# Mutating a nanobody against a Bacillota resolvase

The target is a resolvase from Bacillota: MTTEELYELQEDGNLGYACVYKKGDNGIHTDYMFPMTAENIANFIGKNAYTADKIIMTDMCDRLICESIYGGFIMTCPNQKLCRDIIPHLAPIQQGEKEPKDFPVATREEMEALWHSEEEAVMQAEFRML

The starting nanobody, numbered sequentially rather than by an antibody scheme: EVKLVESGGGLVQPGGSLRLSCAASGSIRRFRIVGWYRQTPGKQRDLVADIFRNGHIVYGDSVKGRFTISRDNTKNTVYLQMNSLKPEDTAVYYCYGHYMFGDNYWGQGTQVTVSS

Predicted starting complex, target first:
Amino acid sequence: MTTEELYELQEDGNLGYACVYKKGDNGIHTDYMFPMTAENIANFIGKNAYTADKIIMTDMCDRLICESIYGGFIMTCPNQKLCRDIIPHLAPIQQGEKEPKDFPVATREEMEALWHSEEEAVMQAEFRML
Amino acid sequence: EVKLVESGGGLVQPGGSLRLSCAASGSIRRFRIVGWYRQTPGKQRDLVADIFRNGHIVYGDSVKGRFTISRDNTKNTVYLQMNSLKPEDTAVYYCYGHYMFGDNYWGQGTQVTVSS
Repeated sequence: MTTEELYELQEDGNLGYACVYKKGDNGIHTDYMFPMTAENIANFIGKNAYTADKIIMTDMCDRLICESIYGGFIMTCPNQKLCRDIIPHLAPIQQGEKEPKDFPVATREEMEALWHSEEEAVMQAEFRML
Repeated sequence: EVKLVESGGGLVQPGGSLRLSCAASGSIRRFRIVGWYRQTPGKQRDLVADIFRNGHIVYGDSVKGRFTISRDNTKNTVYLQMNSLKPEDTAVYYCYGHYMFGDNYWGQGTQVTVSS
């Protein structure tokens, strides 16, 4: 993703982590970041349904948002409203009636590199003002 | 600067138990995920266990029910209790940490050998 796209993703709000545990990676997780809306969660689960054993999604404070097992057929979401909002988006994908929709997804490395660069720029600006 | 140092590896008989420790040189509370991975020669590293800062735990399928991960934030230490050990558990065990807003860290590894 470009730097502008990463800023847009961050400014959409509800940014969180998705940790994907794939069979082909011997259970080693790969981390992604995106806004944790019901639609994004459903499409992400659907896109990874055939390759991921488990997906753990958290907010930026590492609170659980959603755990998905077997392409979301087993789903644990502490927020019941969010759970209800995910189902209409996910069920058609699970039934083969709808393909998962593409949407912007960052790798953890891309987003953290952006934050590292921002932290350095802020510290330098504050130092110059003194 | 964070260093991860494993200890507690060794030789043990099948069916035995072993406890691994991983001491961090910095605050372990800054890790989003801490865990244990293992590797045999010529193979990729395998997940043994991940523990999230919020306490959520993921185990590798081959160790579920036999191994228990825990952390002690006051001691900056992560533990792996290994019970009912099998020859297939023979590997180098690595402590792993995903630092919040930072790099992944790996320990140097500790050998575990399960043999009669």

Every structure and binding outcome here is computed, not measured.

## p.Phe101Asn + p.Asn104Trp

Is p.Phe101Asn + p.Asn104Trp something I'd regret ordering? Probably; predicted binding gets worse. In the parent's CDR3, Phe101 rests against target Trp115 and Asn104 hydrogen-bonds to target Arg108. The mutant cannot be placed reliably, and losing either interaction could be responsible.

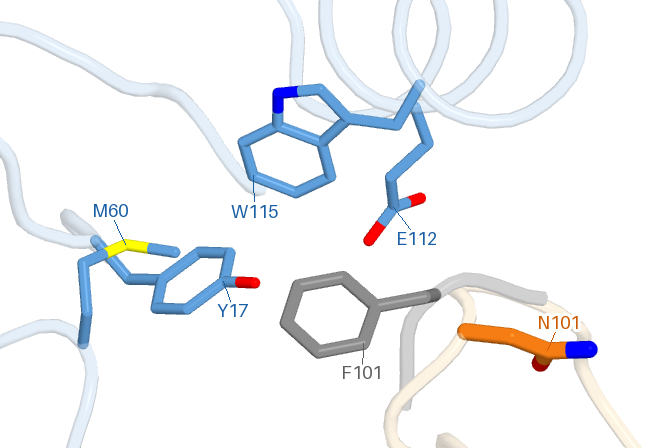
Binder p.Phe101Asn near target Trp115, with the old side chain gray, the new one orange and target residues blue. The close-ups each come from a single predicted structure, whose polar contacts are dashed; only those that persist from model to model count as bonds in the text.

## p.Phe52Pro + p.Tyr96His

Would you expect p.Phe52Pro + p.Tyr96His to help engage the target? No, it should hinder engagement greatly. The parent's Phe52, in CDR2, covers target Cys19 and Ile56, while Tyr96, in CDR3, meets target His29. No dependable complex emerges. Proline may strip away hydrophobic cover or distort CDR2, though neither mutation is tested alone.

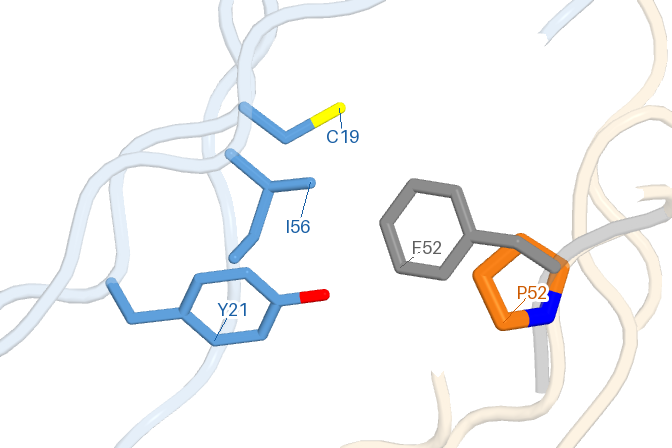
Binder p.Phe52Pro, overlaid on the parent's pose, near target Cys19, Tyr21 and Ile56.

## p.His56Tyr + p.Tyr96Ile + p.Phe101Pro

So if I introduce p.His56Tyr + p.Tyr96Ile + p.Phe101Pro, does binding go down? No, it is predicted to rise sharply, making this the parent.

The binder repositions. In CDR2, Tyr56 keeps histidine's contacts with target Ile56 and Glu67 and adds a hydrogen bond to target Lys54. Ile96 gives up target His29, which binder His98 now touches. Pro101 leaves target Trp115 to binder Tyr99 and nestles against target Tyr17, Asp31, Tyr32, Met33 and Met111. A compact, rigid ring plausibly suits that site, but the three mutations share the credit.

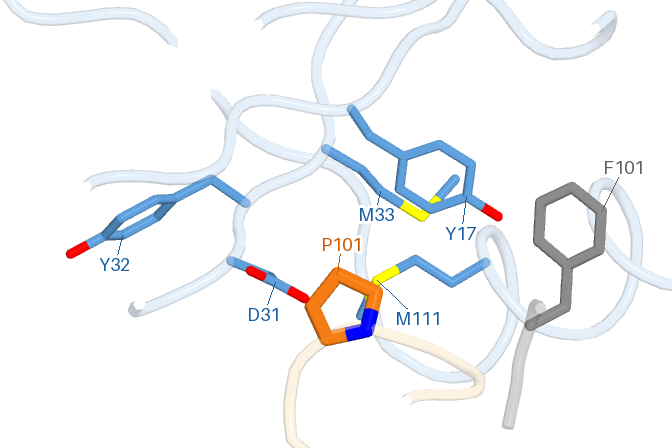
Binder p.Phe101Pro, with the old binder overlaid on the new pose, near target Tyr17, Asp31 and Met111.

## p.His98Arg + p.Tyr99Arg + p.Gly102Gln

Can you tell me whether binding gets worse or better with p.His98Arg + p.Tyr99Arg + p.Gly102Gln? Most likely neither, so the parent stays. The CDR3 arginines preserve contact with target His29 and Trp115, respectively, and Arg98 adds a hydrogen bond to His29. Gln102's backbone bonds to target Arg108, which glycine only grazed. Binder Asp61 nears target Asp53, and their repulsion may offset these gains.

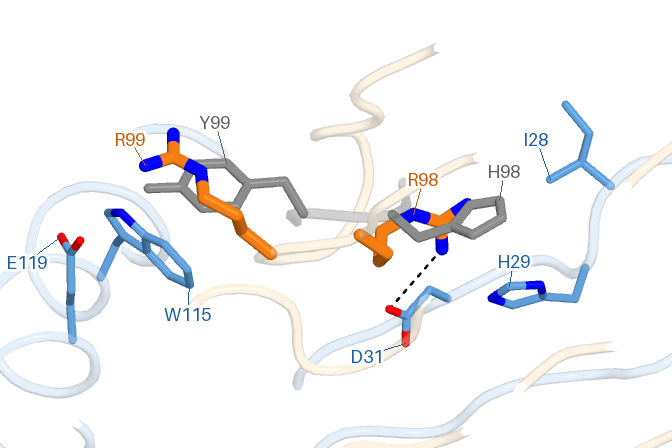
Binder p.His98Arg + p.Tyr99Arg near target His29 and Trp115.

## p.Arg29Glu

Would I regret ordering p.Arg29Glu? Not really; predicted binding is about unchanged, and the parent stays. Arg29, in CDR1, forms a salt bridge with Glu126 on a target helix, whereas glutamate finds no lasting partner. That bridge appears dispensable, as solvent-exposed ones often are.

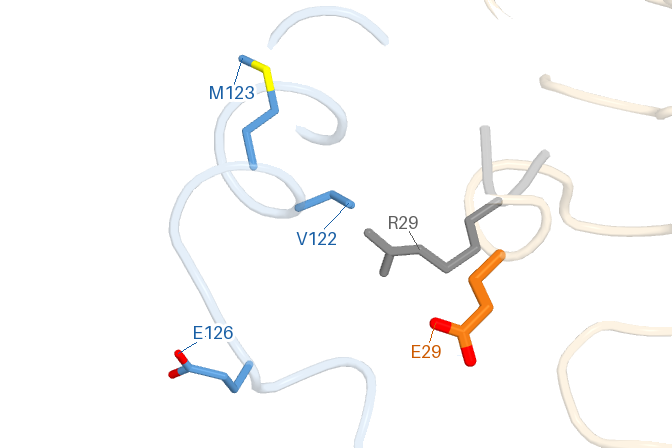
Binder p.Arg29Glu near target Met123 and Glu126.

## p.Tyr99Phe

Would you expect p.Tyr99Phe to help engagement? No, modelled engagement seems unaffected, and we keep tyrosine. Both rings lie against target Trp115, suggesting the hydroxyl contributes little. A new bond from binder Gly102's backbone to target Arg108 brings no evident benefit.

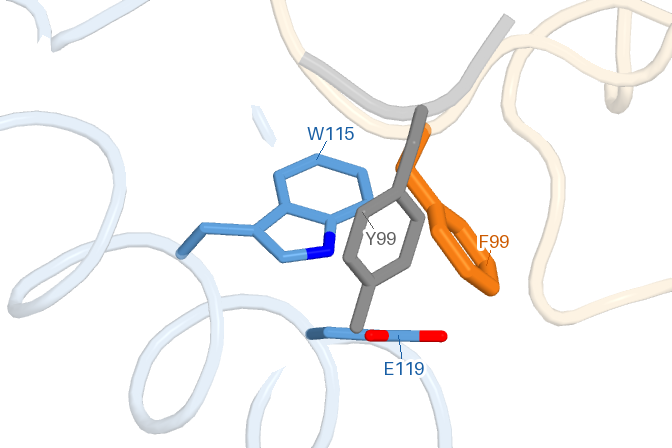
Binder p.Tyr99Phe near target Trp115 and Glu119.

## p.Arg29Asp + p.Arg53Asn

If I introduce p.Arg29Asp + p.Arg53Asn, does binding go down? Yes, it is predicted to drop steeply. The parent's Arg29 pairs with target Glu126, and Arg53, in CDR2, with target Asp62 and Glu118. The mutant's placement is uncertain. Because position 29 tolerates glutamate, losing Arg53's salt bridges is the likelier cause.

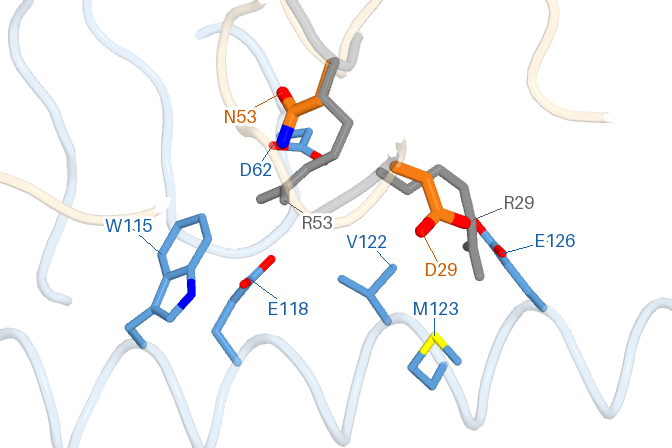
Binder p.Arg29Asp + p.Arg53Asn, overlaid on the parent's pose, near target Asp62, Glu118 and Glu126.

## p.Ile33Val + p.Asp50Phe

Does binding get worse or better with p.Ile33Val + p.Asp50Phe? Much worse, most likely. In the parent, CDR1's Ile33 touches target His29, and CDR2's Asp50 hydrogen-bonds to target Tyr21 and His29. No trustworthy pose is found. Valine is a modest trim, so suspicion falls on phenylalanine, which is bulky and cannot make those bonds.

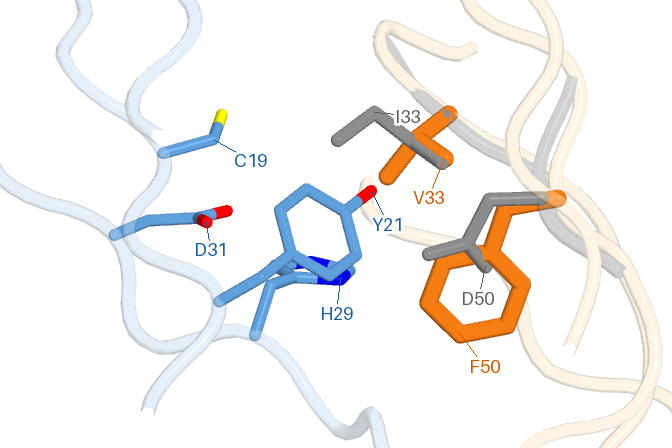
Binder p.Ile33Val + p.Asp50Phe, overlaid on the parent's pose, near target Tyr21 and His29.

## p.Asn54Gly

Is p.Asn54Gly an order I'd regret? No, it improves predicted binding and becomes the parent. Asn54, in CDR2, hydrogen-bonds to the backbone of target Asp62; glycine does so through its own backbone, perhaps letting the loops sit closer. As the binder resettles, its Arg32 gains a salt bridge to Asp62, although its hydrogen bonds from Leu47 to target Asn26 and from Asp50 to target His29 disappear.

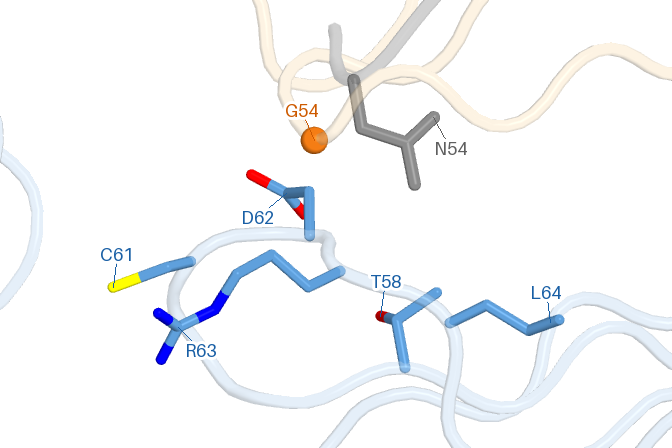
Binder p.Asn54Gly near target Cys61, Asp62 and Arg63.

## p.Arg30Ser + p.Tyr99Lys

Would you expect p.Arg30Ser + p.Tyr99Lys to help engagement? Yes, it should help, and both mutations carry forward. In CDR1, Arg30 leans on target Met123, while serine merely brushes target Trp115. Lys99 takes over tyrosine's contact with Trp115. Lysine can pair favorably with an aromatic face, but the contacts neither explain the gain nor assign it to one mutation.

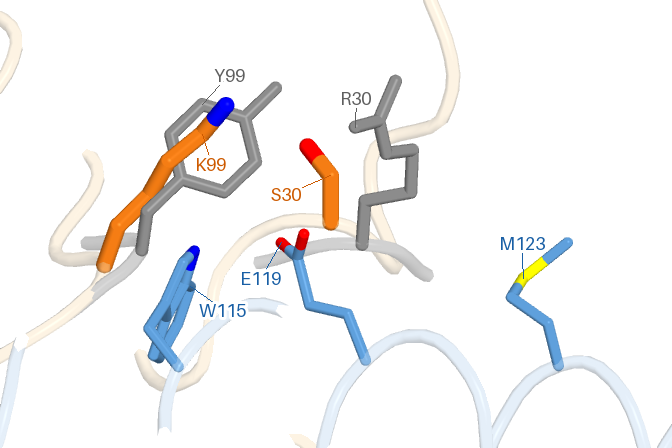
Binder p.Arg30Ser + p.Tyr99Lys near target Trp115, Glu119 and Met123.

## p.Ile33Asn + p.Arg53Lys

So with p.Ile33Asn + p.Arg53Lys, does binding go down? Yes, the prediction falls sharply. Asn33 turns a glancing contact with target His29 into a hydrogen bond. Lys53 still touches target Asp62 but loses the salt bridge, and contacts with target Tyr21, Ile28 and Trp115 lapse elsewhere. Arginine's forked tip may matter beyond its charge, though a polar residue at 33 could also hurt.

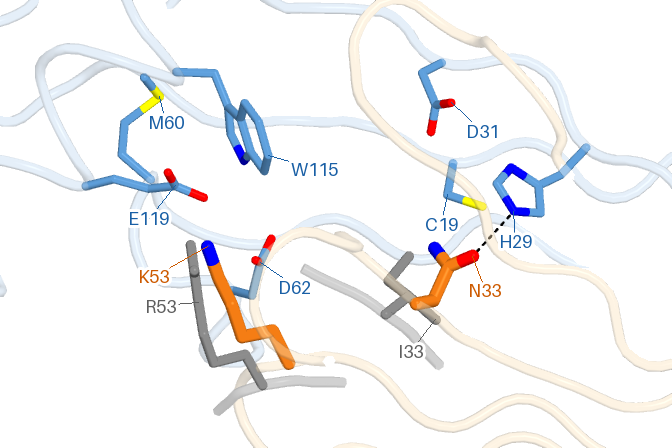
Binder p.Ile33Asn + p.Arg53Lys near target His29 and Asp62.

## p.Pro101Arg

Can you tell me whether p.Pro101Arg makes binding worse or better? Far worse, most likely. Proline fits against target Tyr17, Asp31 and Met111, its backbone bonding to target Arg108. Arginine trades all this for a salt bridge with target Glu119, while binder Arg32 and Lys99 lose target Trp115. This lone mutation suggests that proline's fit organizes the surrounding interface.

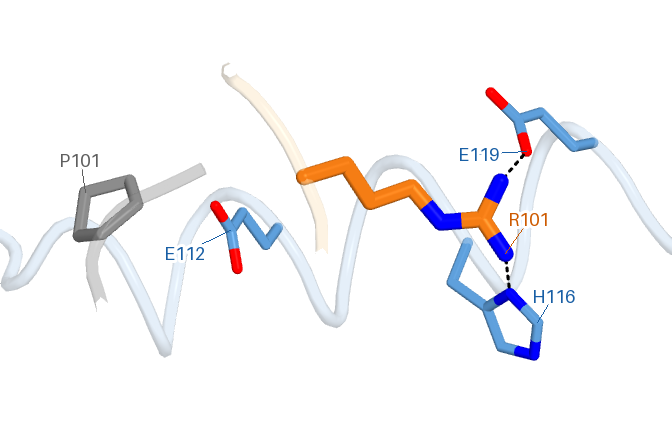
Binder p.Pro101Arg, with the old binder overlaid on the new pose, near target Glu112, His116 and Glu119.

## p.Lys99Arg

Would I regret ordering p.Lys99Arg? Not really; computed binding holds about steady, and lysine stays. Both long, positive side chains lie along target Trp115, apparently doing the same job.

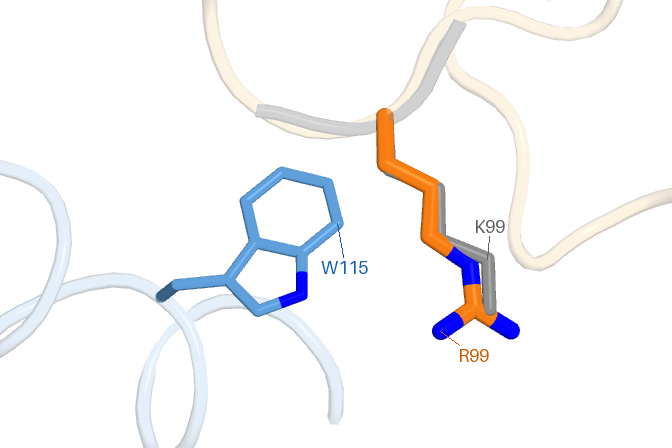
Binder p.Lys99Arg beside target Trp115.

## p.Tyr56Arg + p.Lys99His

Would you expect p.Tyr56Arg + p.Lys99His to help engagement? No, it should hinder it. Arg56 converts tyrosine's hydrogen bond with target Glu67 into a salt bridge and still touches target Leu64, but loses target Ile56. The shorter His99 no longer holds target Trp115. Either loss of packing could outweigh the new charge pair.

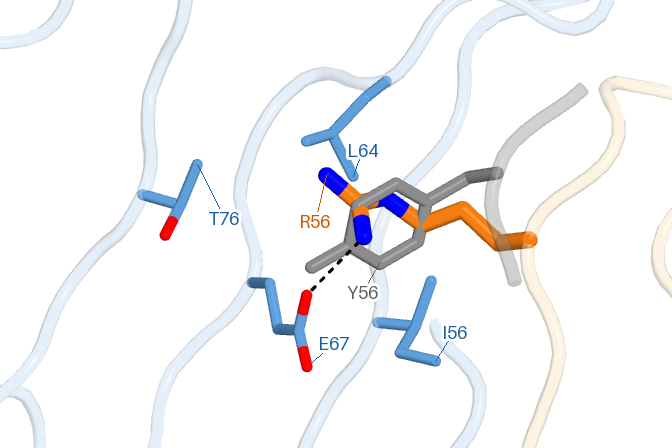
Binder p.Tyr56Arg near target Ile56, Leu64 and Glu67.

## p.Ser30Asn + p.Gly54Phe + p.Gly102Leu

If I introduce p.Ser30Asn + p.Gly54Phe + p.Gly102Leu, does binding go down? Yes, a large drop is predicted. Asn30 loses serine's faint touch on target Trp115. Phe54 reaches target Ile56, Thr58 and Leu64 but forfeits the backbone bond to target Asp62, and Leu102 meets target Met111. The added bulk may be what displaces the binder, whose Arg32 leaves Trp115 and approaches the like-charged target Arg108.

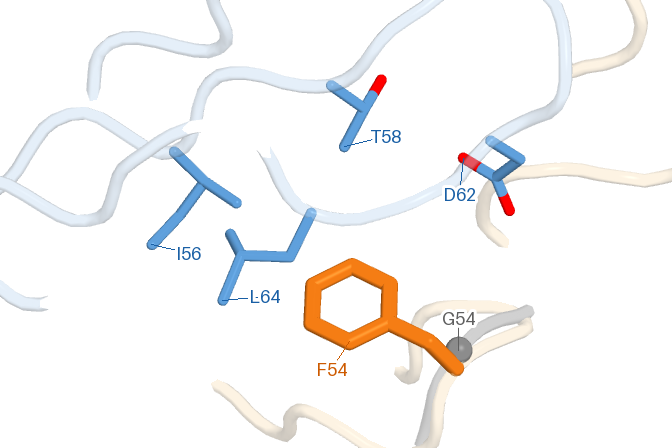
Binder p.Gly54Phe, with the old binder overlaid on the new pose, near target Ile56, Thr58, Asp62 and Leu64.

## p.Met100Arg + p.Pro101Phe

Does binding get worse or better with p.Met100Arg + p.Pro101Phe? Worse, most likely. Met100, in CDR3, spans target Arg108, Met111, Glu112 and Trp115; arginine retains only Trp115. In a rearranged complex, Phe101 lies along that helix, abandoning target Tyr17 and Asp31. Phenylalanine may partly replace methionine's packing while leaving proline's role unfilled.

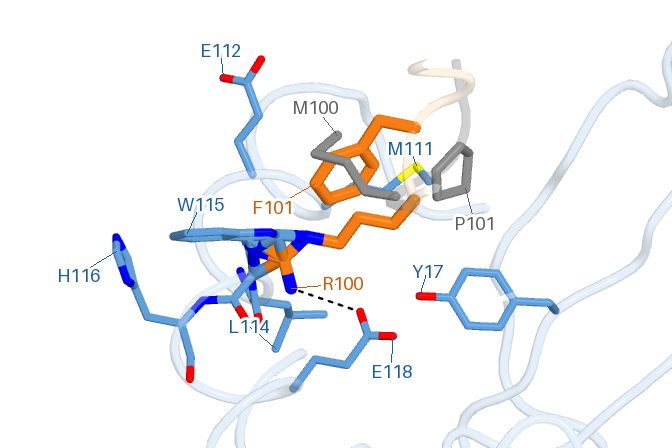
Binder p.Met100Arg + p.Pro101Phe near target Tyr17, Met111 and Trp115.

## What this target wants

The best design carries p.Arg30Ser + p.Asn54Gly + p.His56Tyr + p.Tyr96Ile + p.Tyr99Lys + p.Phe101Pro. Its interface is confidently modelled, and its predicted binding far exceeds the starting nanobody's.

Its sequence: EVKLVESGGGLVQPGGSLRLSCAASGSIRSFRIVGWYRQTPGKQRDLVADIFRGGYIVYGDSVKGRFTISRDNTKNTVYLQMNSLKPEDTAVYYCIGHKMPGDNYWGQGTQVTVSS

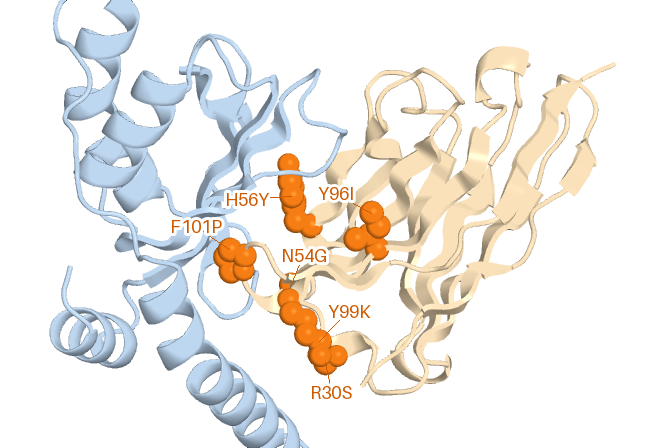
The final complex, with the target pale blue, the binder pale orange and side chains that differ from the start as orange spheres.

In CDR3, the predictions favor compact Pro101 against target Tyr17, Asp31 and Met111, with flexible, hydrophobic Met100 along the target helix. Binder position 99 accepts a long cation or a six-membered aromatic ring against target Trp115.

In CDR2, they favor aromatic Phe52 and Tyr56 over the target strand bearing Ile56, and polar Asp50 facing target Tyr21. The target's Asp62 loop suits binder Arg53, tiny Gly54 and CDR1's Arg32, while the binder's framework meets the target loop around Ile28. Several of these preferences rest on combined mutations and remain tentative.

The predictions argue against bulk at binder positions 50, 54 and 101, against replacing Arg53, and against trading close packing for a salt bridge.